# Shaping a minibinder against the repressor CsoR

The starting design is an 85-residue minibinder that lays its first and fourth helices against a mostly helical surface of CsoR, a copper-sensing transcriptional repressor from Bacillales.

Target sequence: MMKSEGIIQNATEGKKAVEPRTDKEKERVINRLKRVEGQVRGLQNMVENDRYCMDILIQLSAVQSALKKVGFSVMERHAKTCMTHSIKDGNEEEVIDELLAVINQYSK

Starting binder: SLLSKRIRKRLDKLLKKVLSEEDRKEAKRYFDMYDNGTMTKEEAKEFQSFSDELFDEVSKNSDLARIIGLAIALIVELILRKVLR

The binder's first helix follows the target from Glu93 to Ser107. Its fourth runs from the target's Phe72 past Met83 to Ile87. Leucines and isoleucines fill the middle of the interface, with salt bridges around them. All structures and binding outcomes here are computational estimates, and none has been measured.

Each trial makes one or two swaps in the best design so far, called the current lead. Swapped residues always belong to the binder.

## Around the target's Phe72 and Ile103

Trial 1 changes leucine 14 to lysine and arginine 81 to alanine. Leu14, in the first helix, rests against the target's Leu100, Ile103 and Asn104, while Arg81, in the fourth, hydrogen-bonds to the target backbone at Ile87. The pair is predicted to impair binding, and the binder can no longer be placed reliably. A charge in a greasy patch and a lost hydrogen bond could each be responsible.

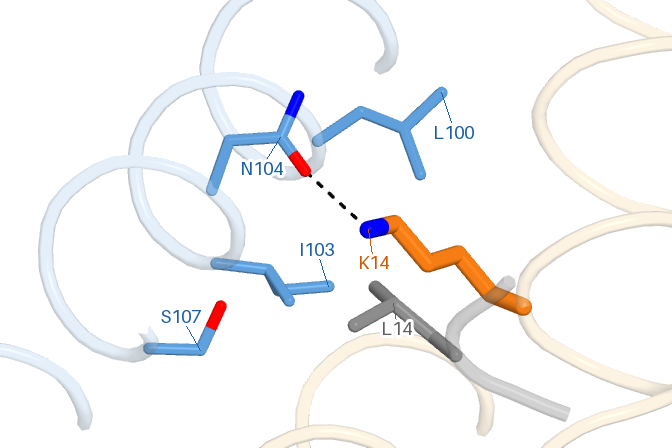
Leucine 14 to lysine, with the old side chain gray, the new one orange, and the target's Leu100, Ile103, Asn104 and Ser107 blue. In every panel, a dashed line is a polar contact in that particular model; the description keeps to bonds found in a majority of the models.

Trial 2 swaps leucine 64 to serine early in the fourth helix, where the leucine touches the target's Phe72 and Ser107. The variant underperforms in silico. Its placement is uncertain, but serine is probably too small and polar to cover the aromatic ring.

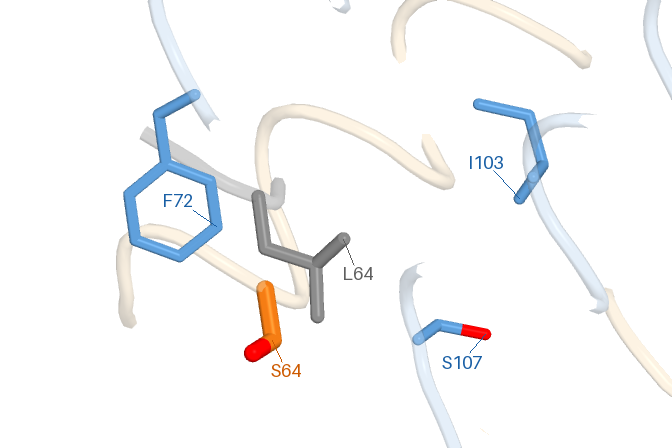
Leucine 64 to serine, beside the target's Phe72, Ile103 and Ser107.

Trial 3 combines leucine 11 to valine with aspartate 63 to leucine. Leu11 grazes the target's Leu100, and Asp63 forms a salt bridge with the target's Lys69 while leaning on Phe72. Together the swaps are predicted to impair binding. No dependable arrangement emerges, perhaps because leucine cannot replace the charge pair.

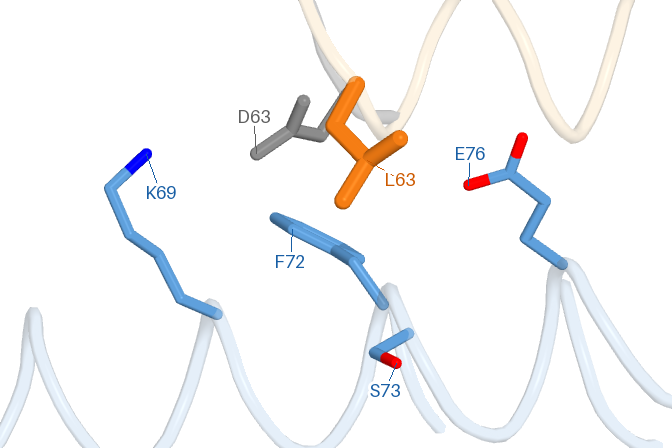
Aspartate 63 to leucine, overlaid on the earlier pose near the target's Lys69, Phe72 and Glu76.

Trial 4 alters that partner of the target's Lys69 alone, taking aspartate 63 to tryptophan. It underperforms in silico and yields no trustworthy pose. Both replacements remove the negative charge, suggesting that it matters more here than added hydrophobic surface.

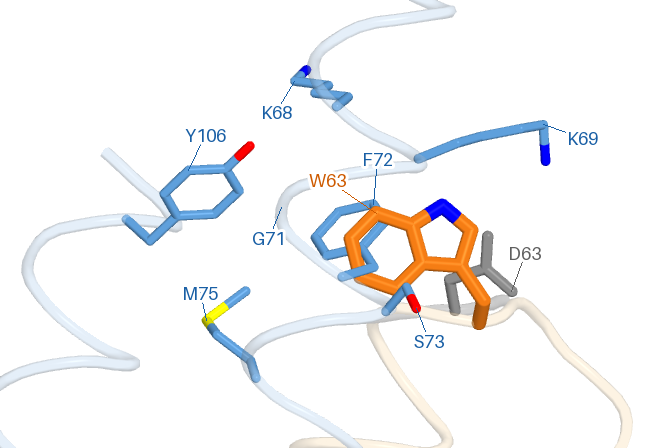
Aspartate 63 to tryptophan, overlaid on the earlier pose near the target's Lys69, Phe72, Met75 and Tyr106.

## The amino terminus and the hydrophobic center

In trial 5, the swap is leucine 2 to lysine, in the opening loop that lies against the target's Glu92 and Ile96. Predicted binding is essentially unchanged, so the starting design remains the current lead. Lys2 finds no lasting partner, and some first-helix contacts fade. The leucine's contacts appear dispensable in this setting.

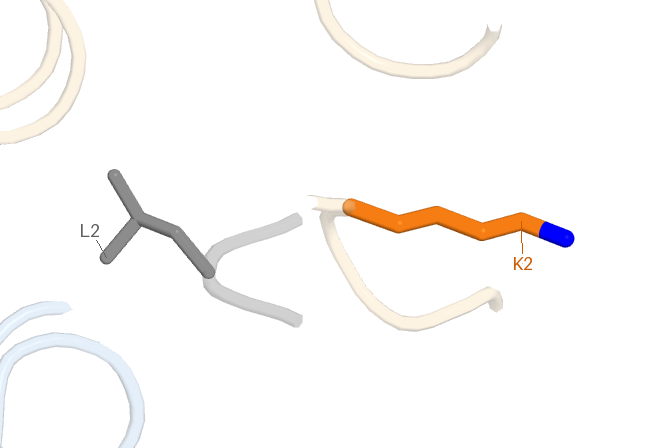
Leucine 2 to lysine, with the old binder overlaid on the new pose and no target residue near enough to draw.

Trial 6 changes isoleucine 67 to histidine, at a fourth-helix position nestled among the target's Phe72, Met75, Glu76 and Ile103. This is predicted to impair binding. The modelled complex becomes uncertain, plausibly because a polar ring suits this largely hydrophobic pocket poorly.

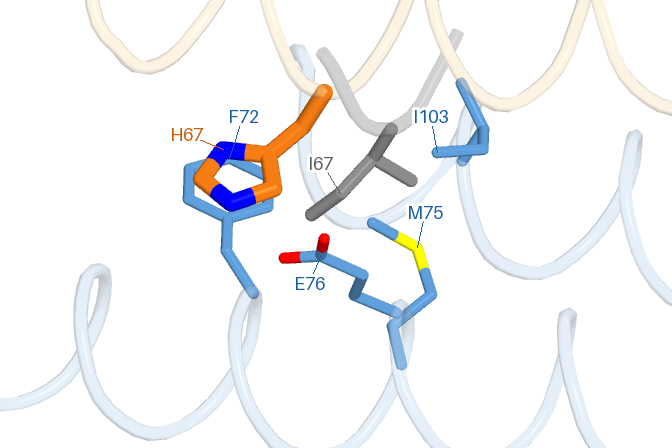
Isoleucine 67 to histidine, among the target's Phe72, Met75, Glu76 and Ile103.

Trial 7 pairs serine 4 to tyrosine with isoleucine 7 to glutamate. Ser4 hydrogen-bonds to the target's Glu93, and Ile7 sits against the target's Glu93, Ile96 and Asp97. The design underperforms in silico, with no clear docking position. Repulsion between glutamate and those acidic neighbors is a likely cause, though the tyrosine may contribute.

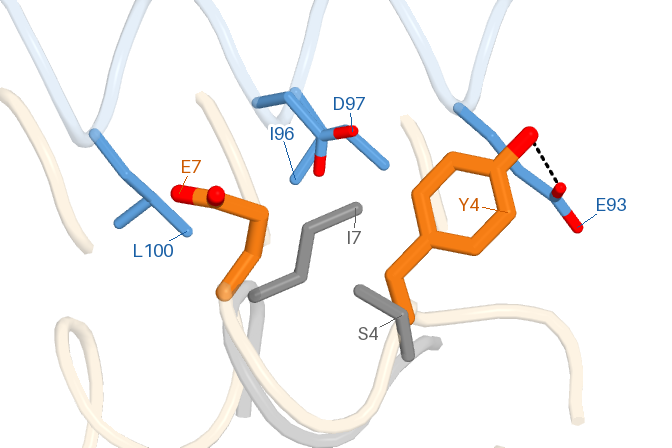
Isoleucine 7 to glutamate and serine 4 to tyrosine, near the target's Glu93, Ile96, Asp97 and Leu100.

## The target's Met83 and its acidic stretch

Trial 8 brings alanine 73 to leucine and arginine 85 to glutamine. Ala73, in the fourth helix, only brushes the target's Met83, and the terminal Arg85 has no stable partner. The variant outperforms the starting design in silico and becomes the current lead, carrying both swaps forward.

Leu73 now settles against the target's Met83, while Gln85 stays free. The binder's Lys82 gains a salt bridge to the target's Glu92, although Ile75 and Arg81 lose some packing. Better coverage of the methionine is a reasonable explanation, but neither swap is tested alone.

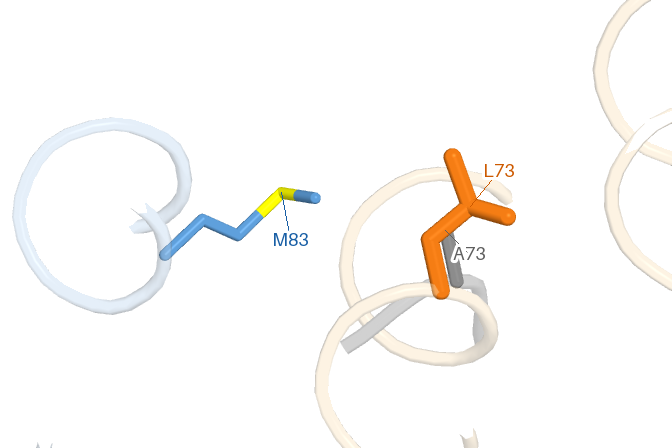
Alanine 73 to leucine, beside the target's Met83.

Trial 9 changes serine 1 to histidine and arginine 6 to histidine. Ser1 skims the target's Glu93, while Arg6 makes a salt bridge with the target's Asp97. The computed result is about level with the current lead, and the swaps are set aside. His1 remains peripheral, and His6 hydrogen-bonds to the same aspartate, which may compensate for the lost bridge.

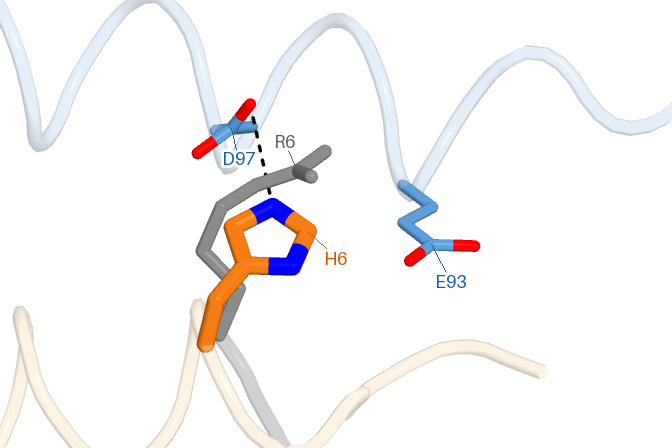
Arginine 6 to histidine, near the target's Glu93 and Asp97.

Trial 10 takes arginine 6 to lysine, again opposite the target's Asp97. Predicted binding hardly moves, and arginine stays. Lysine preserves both the packing and the salt bridge, so either positive side chain seems adequate.

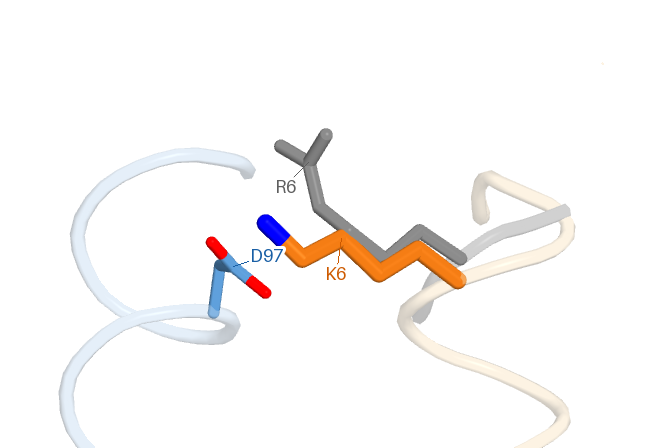
Arginine 6 to lysine, facing the target's Asp97.

Trial 11 combines isoleucine 7 to asparagine with arginine 10 to tyrosine. Ile7 contacts the target's Glu93, Ile96 and Asp97. Arg10 holds the target's Asp97 through a salt bridge and a backbone hydrogen bond, and lies along Leu100 and Ala101. The pair roughly matches the current lead in silico and is not kept.

Asn7 hydrogen-bonds to the target backbone at Glu93 and touches Asp97 and Leu100. Tyr10 meets the target's Leu100, Ala101 and Asn104 only lightly, and Leu14 loses contact with that leucine. The swaps could each be neutral or could offset one another.

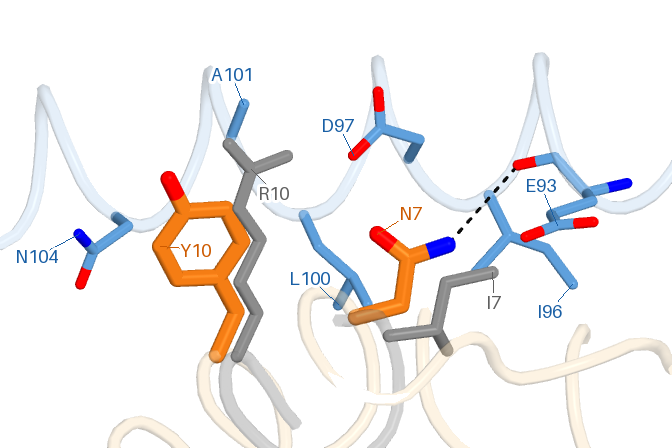
Isoleucine 7 to asparagine and arginine 10 to tyrosine, along the target's Glu93, Asp97, Leu100, Ala101 and Asn104.

Trial 12 swaps leucine 11 to tyrosine and leucine 78 to glutamate. In the current lead, Leu11 rests on the target's Leu100, and Leu78 on the target's Glu92 and Ile96. The combination is predicted to impair binding. Tyr11 makes only glancing contact, Glu78 sits close to the target's negative Glu92, and the binder's Leu2 and Ser4 lose contacts. Charge repulsion probably contributes, possibly alongside looser packing.

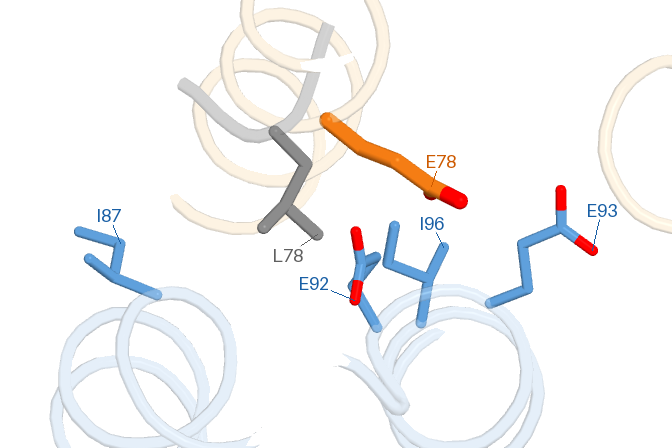
Leucine 78 to glutamate, near the target's Ile87, Glu92, Glu93 and Ile96.

Trial 13 changes glutamate 77 to lysine, at a fourth-helix position with no consistent target contact. This swap is predicted to improve binding and joins the current lead. Lys77 hydrogen-bonds to the target backbone at Met83. One turn along, Arg81 gains a hydrogen bond to the target's Ile87 backbone and salt bridges to Asp89 and Glu92. Reversing the charge likely helps this end of the helix settle against an acidic region.

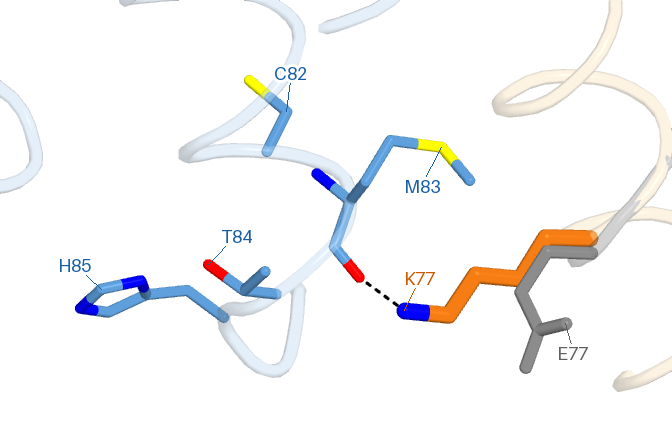
Glutamate 77 to lysine, beside the target's Cys82, Met83, Thr84 and His85.

## The first helix and the pocket by the target's Met75

Trial 14 introduces serine 4 to lysine and arginine 6 to lysine, replacing the partners of the target's Glu93 and Asp97, respectively. In silico, the variant underperforms. Lys6 keeps its salt bridge, but Lys4 touches the glutamate without a hydrogen bond, and the binder's Leu2 and Leu11 lose their packing. Since Lys6 alone is neutral in an earlier design, suspicion falls on position 4.

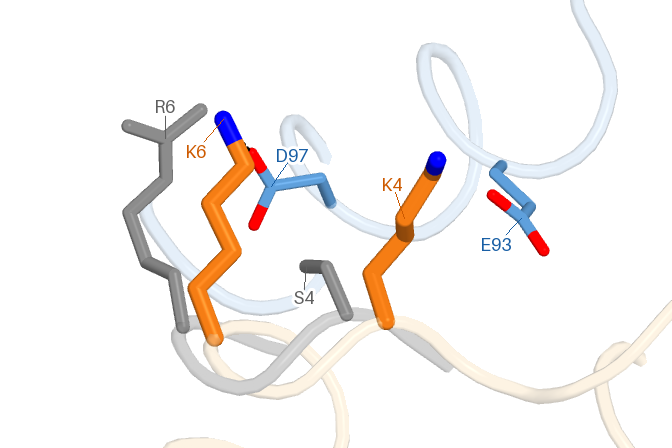
Serine 4 to lysine and arginine 6 to lysine, opposite the target's Glu93 and Asp97.

Trial 15 takes isoleucine 7 to tyrosine, in the spot bordered by the target's Glu93, Ile96 and Asp97. The swap is predicted to impair binding severely. Tyr7 only grazes the target's Asp97 and Leu100, and the opening loop loses contacts with the target's Ile96 and Glu93. The ring is probably too bulky for a site that accommodates isoleucine or asparagine.

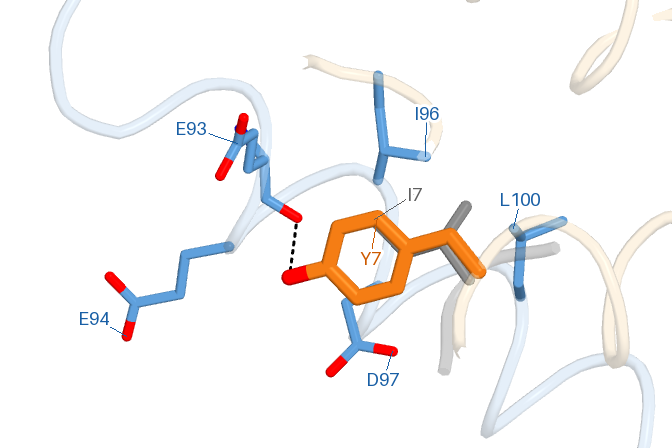
Isoleucine 7 to tyrosine, near the target's Glu93, Ile96, Asp97 and Leu100.

Trial 16 couples leucine 11 to isoleucine with isoleucine 67 to methionine. Leu11 touches the target's Leu100, and Ile67 occupies the target pocket of Phe72, Met75, Glu76 and Ile103. This design underperforms by a wide margin in silico.

Ile11 loses touch with the target, while Met67 trades the target's Glu76 and Ile103 for Tyr106. The fourth helix gains contacts elsewhere as Leu2 and Arg10 lose some. Both swaps preserve hydrophobicity, so shape is the likelier problem, at either position or both.

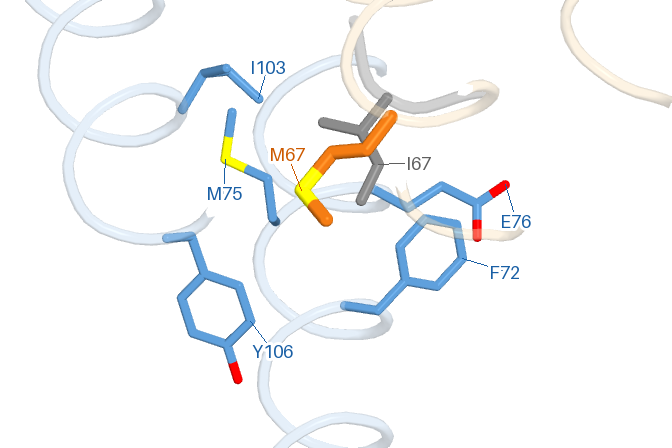
Isoleucine 67 to methionine, among the target's Phe72, Met75, Glu76, Ile103 and Tyr106.

Trial 17 changes arginine 10 to tyrosine and isoleucine 67 to valine. Arg10 bridges to the target's Asp97, and Ile67 sits in the pocket by the target's Met75. The pair outperforms the current lead in silico, and both swaps are kept.

Tyr10 lies against the target's Leu100, Ala101 and Asn104, while Val67 retains the isoleucine's partners. The binder's Ser4, Arg6 and Ile7 all gain packing. A smaller pocket residue and a broad ring may let the helices seat more snugly, though their contributions cannot be separated.

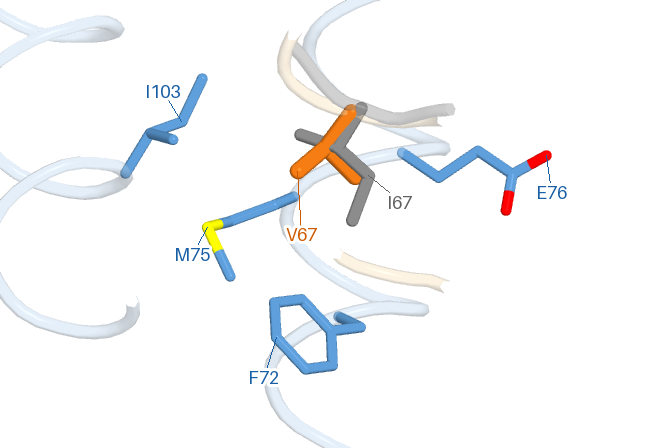
Isoleucine 67 to valine, among the target's Phe72, Met75, Glu76 and Ile103.

## The whole interface

The best design is the one from trial 17, which far outperforms the start in silico. It carries arginine 10 to tyrosine, isoleucine 67 to valine, alanine 73 to leucine, glutamate 77 to lysine and arginine 85 to glutamine, and its interface is predicted with confidence.

Final binder: SLLSKRIRKYLDKLLKKVLSEEDRKEAKRYFDMYDNGTMTKEEAKEFQSFSDELFDEVSKNSDLARVIGLAILLIVKLILRKVLQ

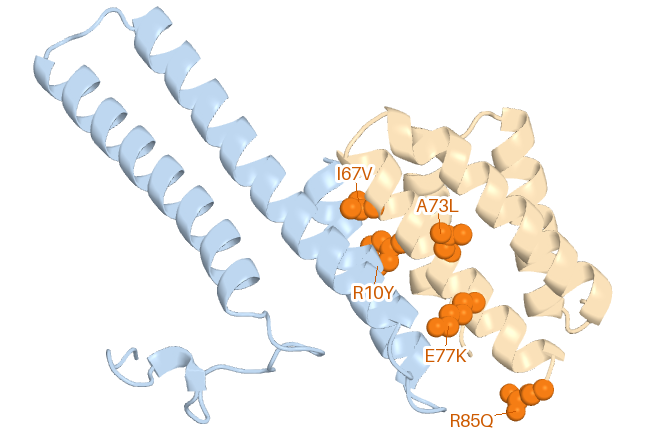
The final complex, with the target pale blue, the binder pale orange and side chains that differ from the start as orange spheres.

## What CsoR wants from a binder

The predictions favor a hydrophobic center with closely fitted side chains. On the binder, that means leucine at 64 against the target's Phe72, a compact branched residue at 67, and isoleucine at 7 against the target's Ile96. Leucine at 73 and tyrosine at 10 belong to the favored combination, and leucines at 11, 14 and 78 look worth keeping, although the evidence for all of these comes from paired swaps.

Around that center, the predictions favor complementary polar groups: aspartate at 63 for the target's Lys69, serine at 4 for its Glu93, and positive residues at 77, 81 and 82 toward its Met83 backbone, Asp89 and Glu92. Binder positions 1, 2 and 6 tolerate the changes tried.

The modelled outcomes argue against acidic residues at 7 or 78, a bulky ring at 7, serine at 64, histidine or possibly methionine at 67, and hydrophobic replacements at 63. Positive charge is predicted to help at 77 but apparently not at 2 or 4, so even on this acidic surface it seems to need the right geometry.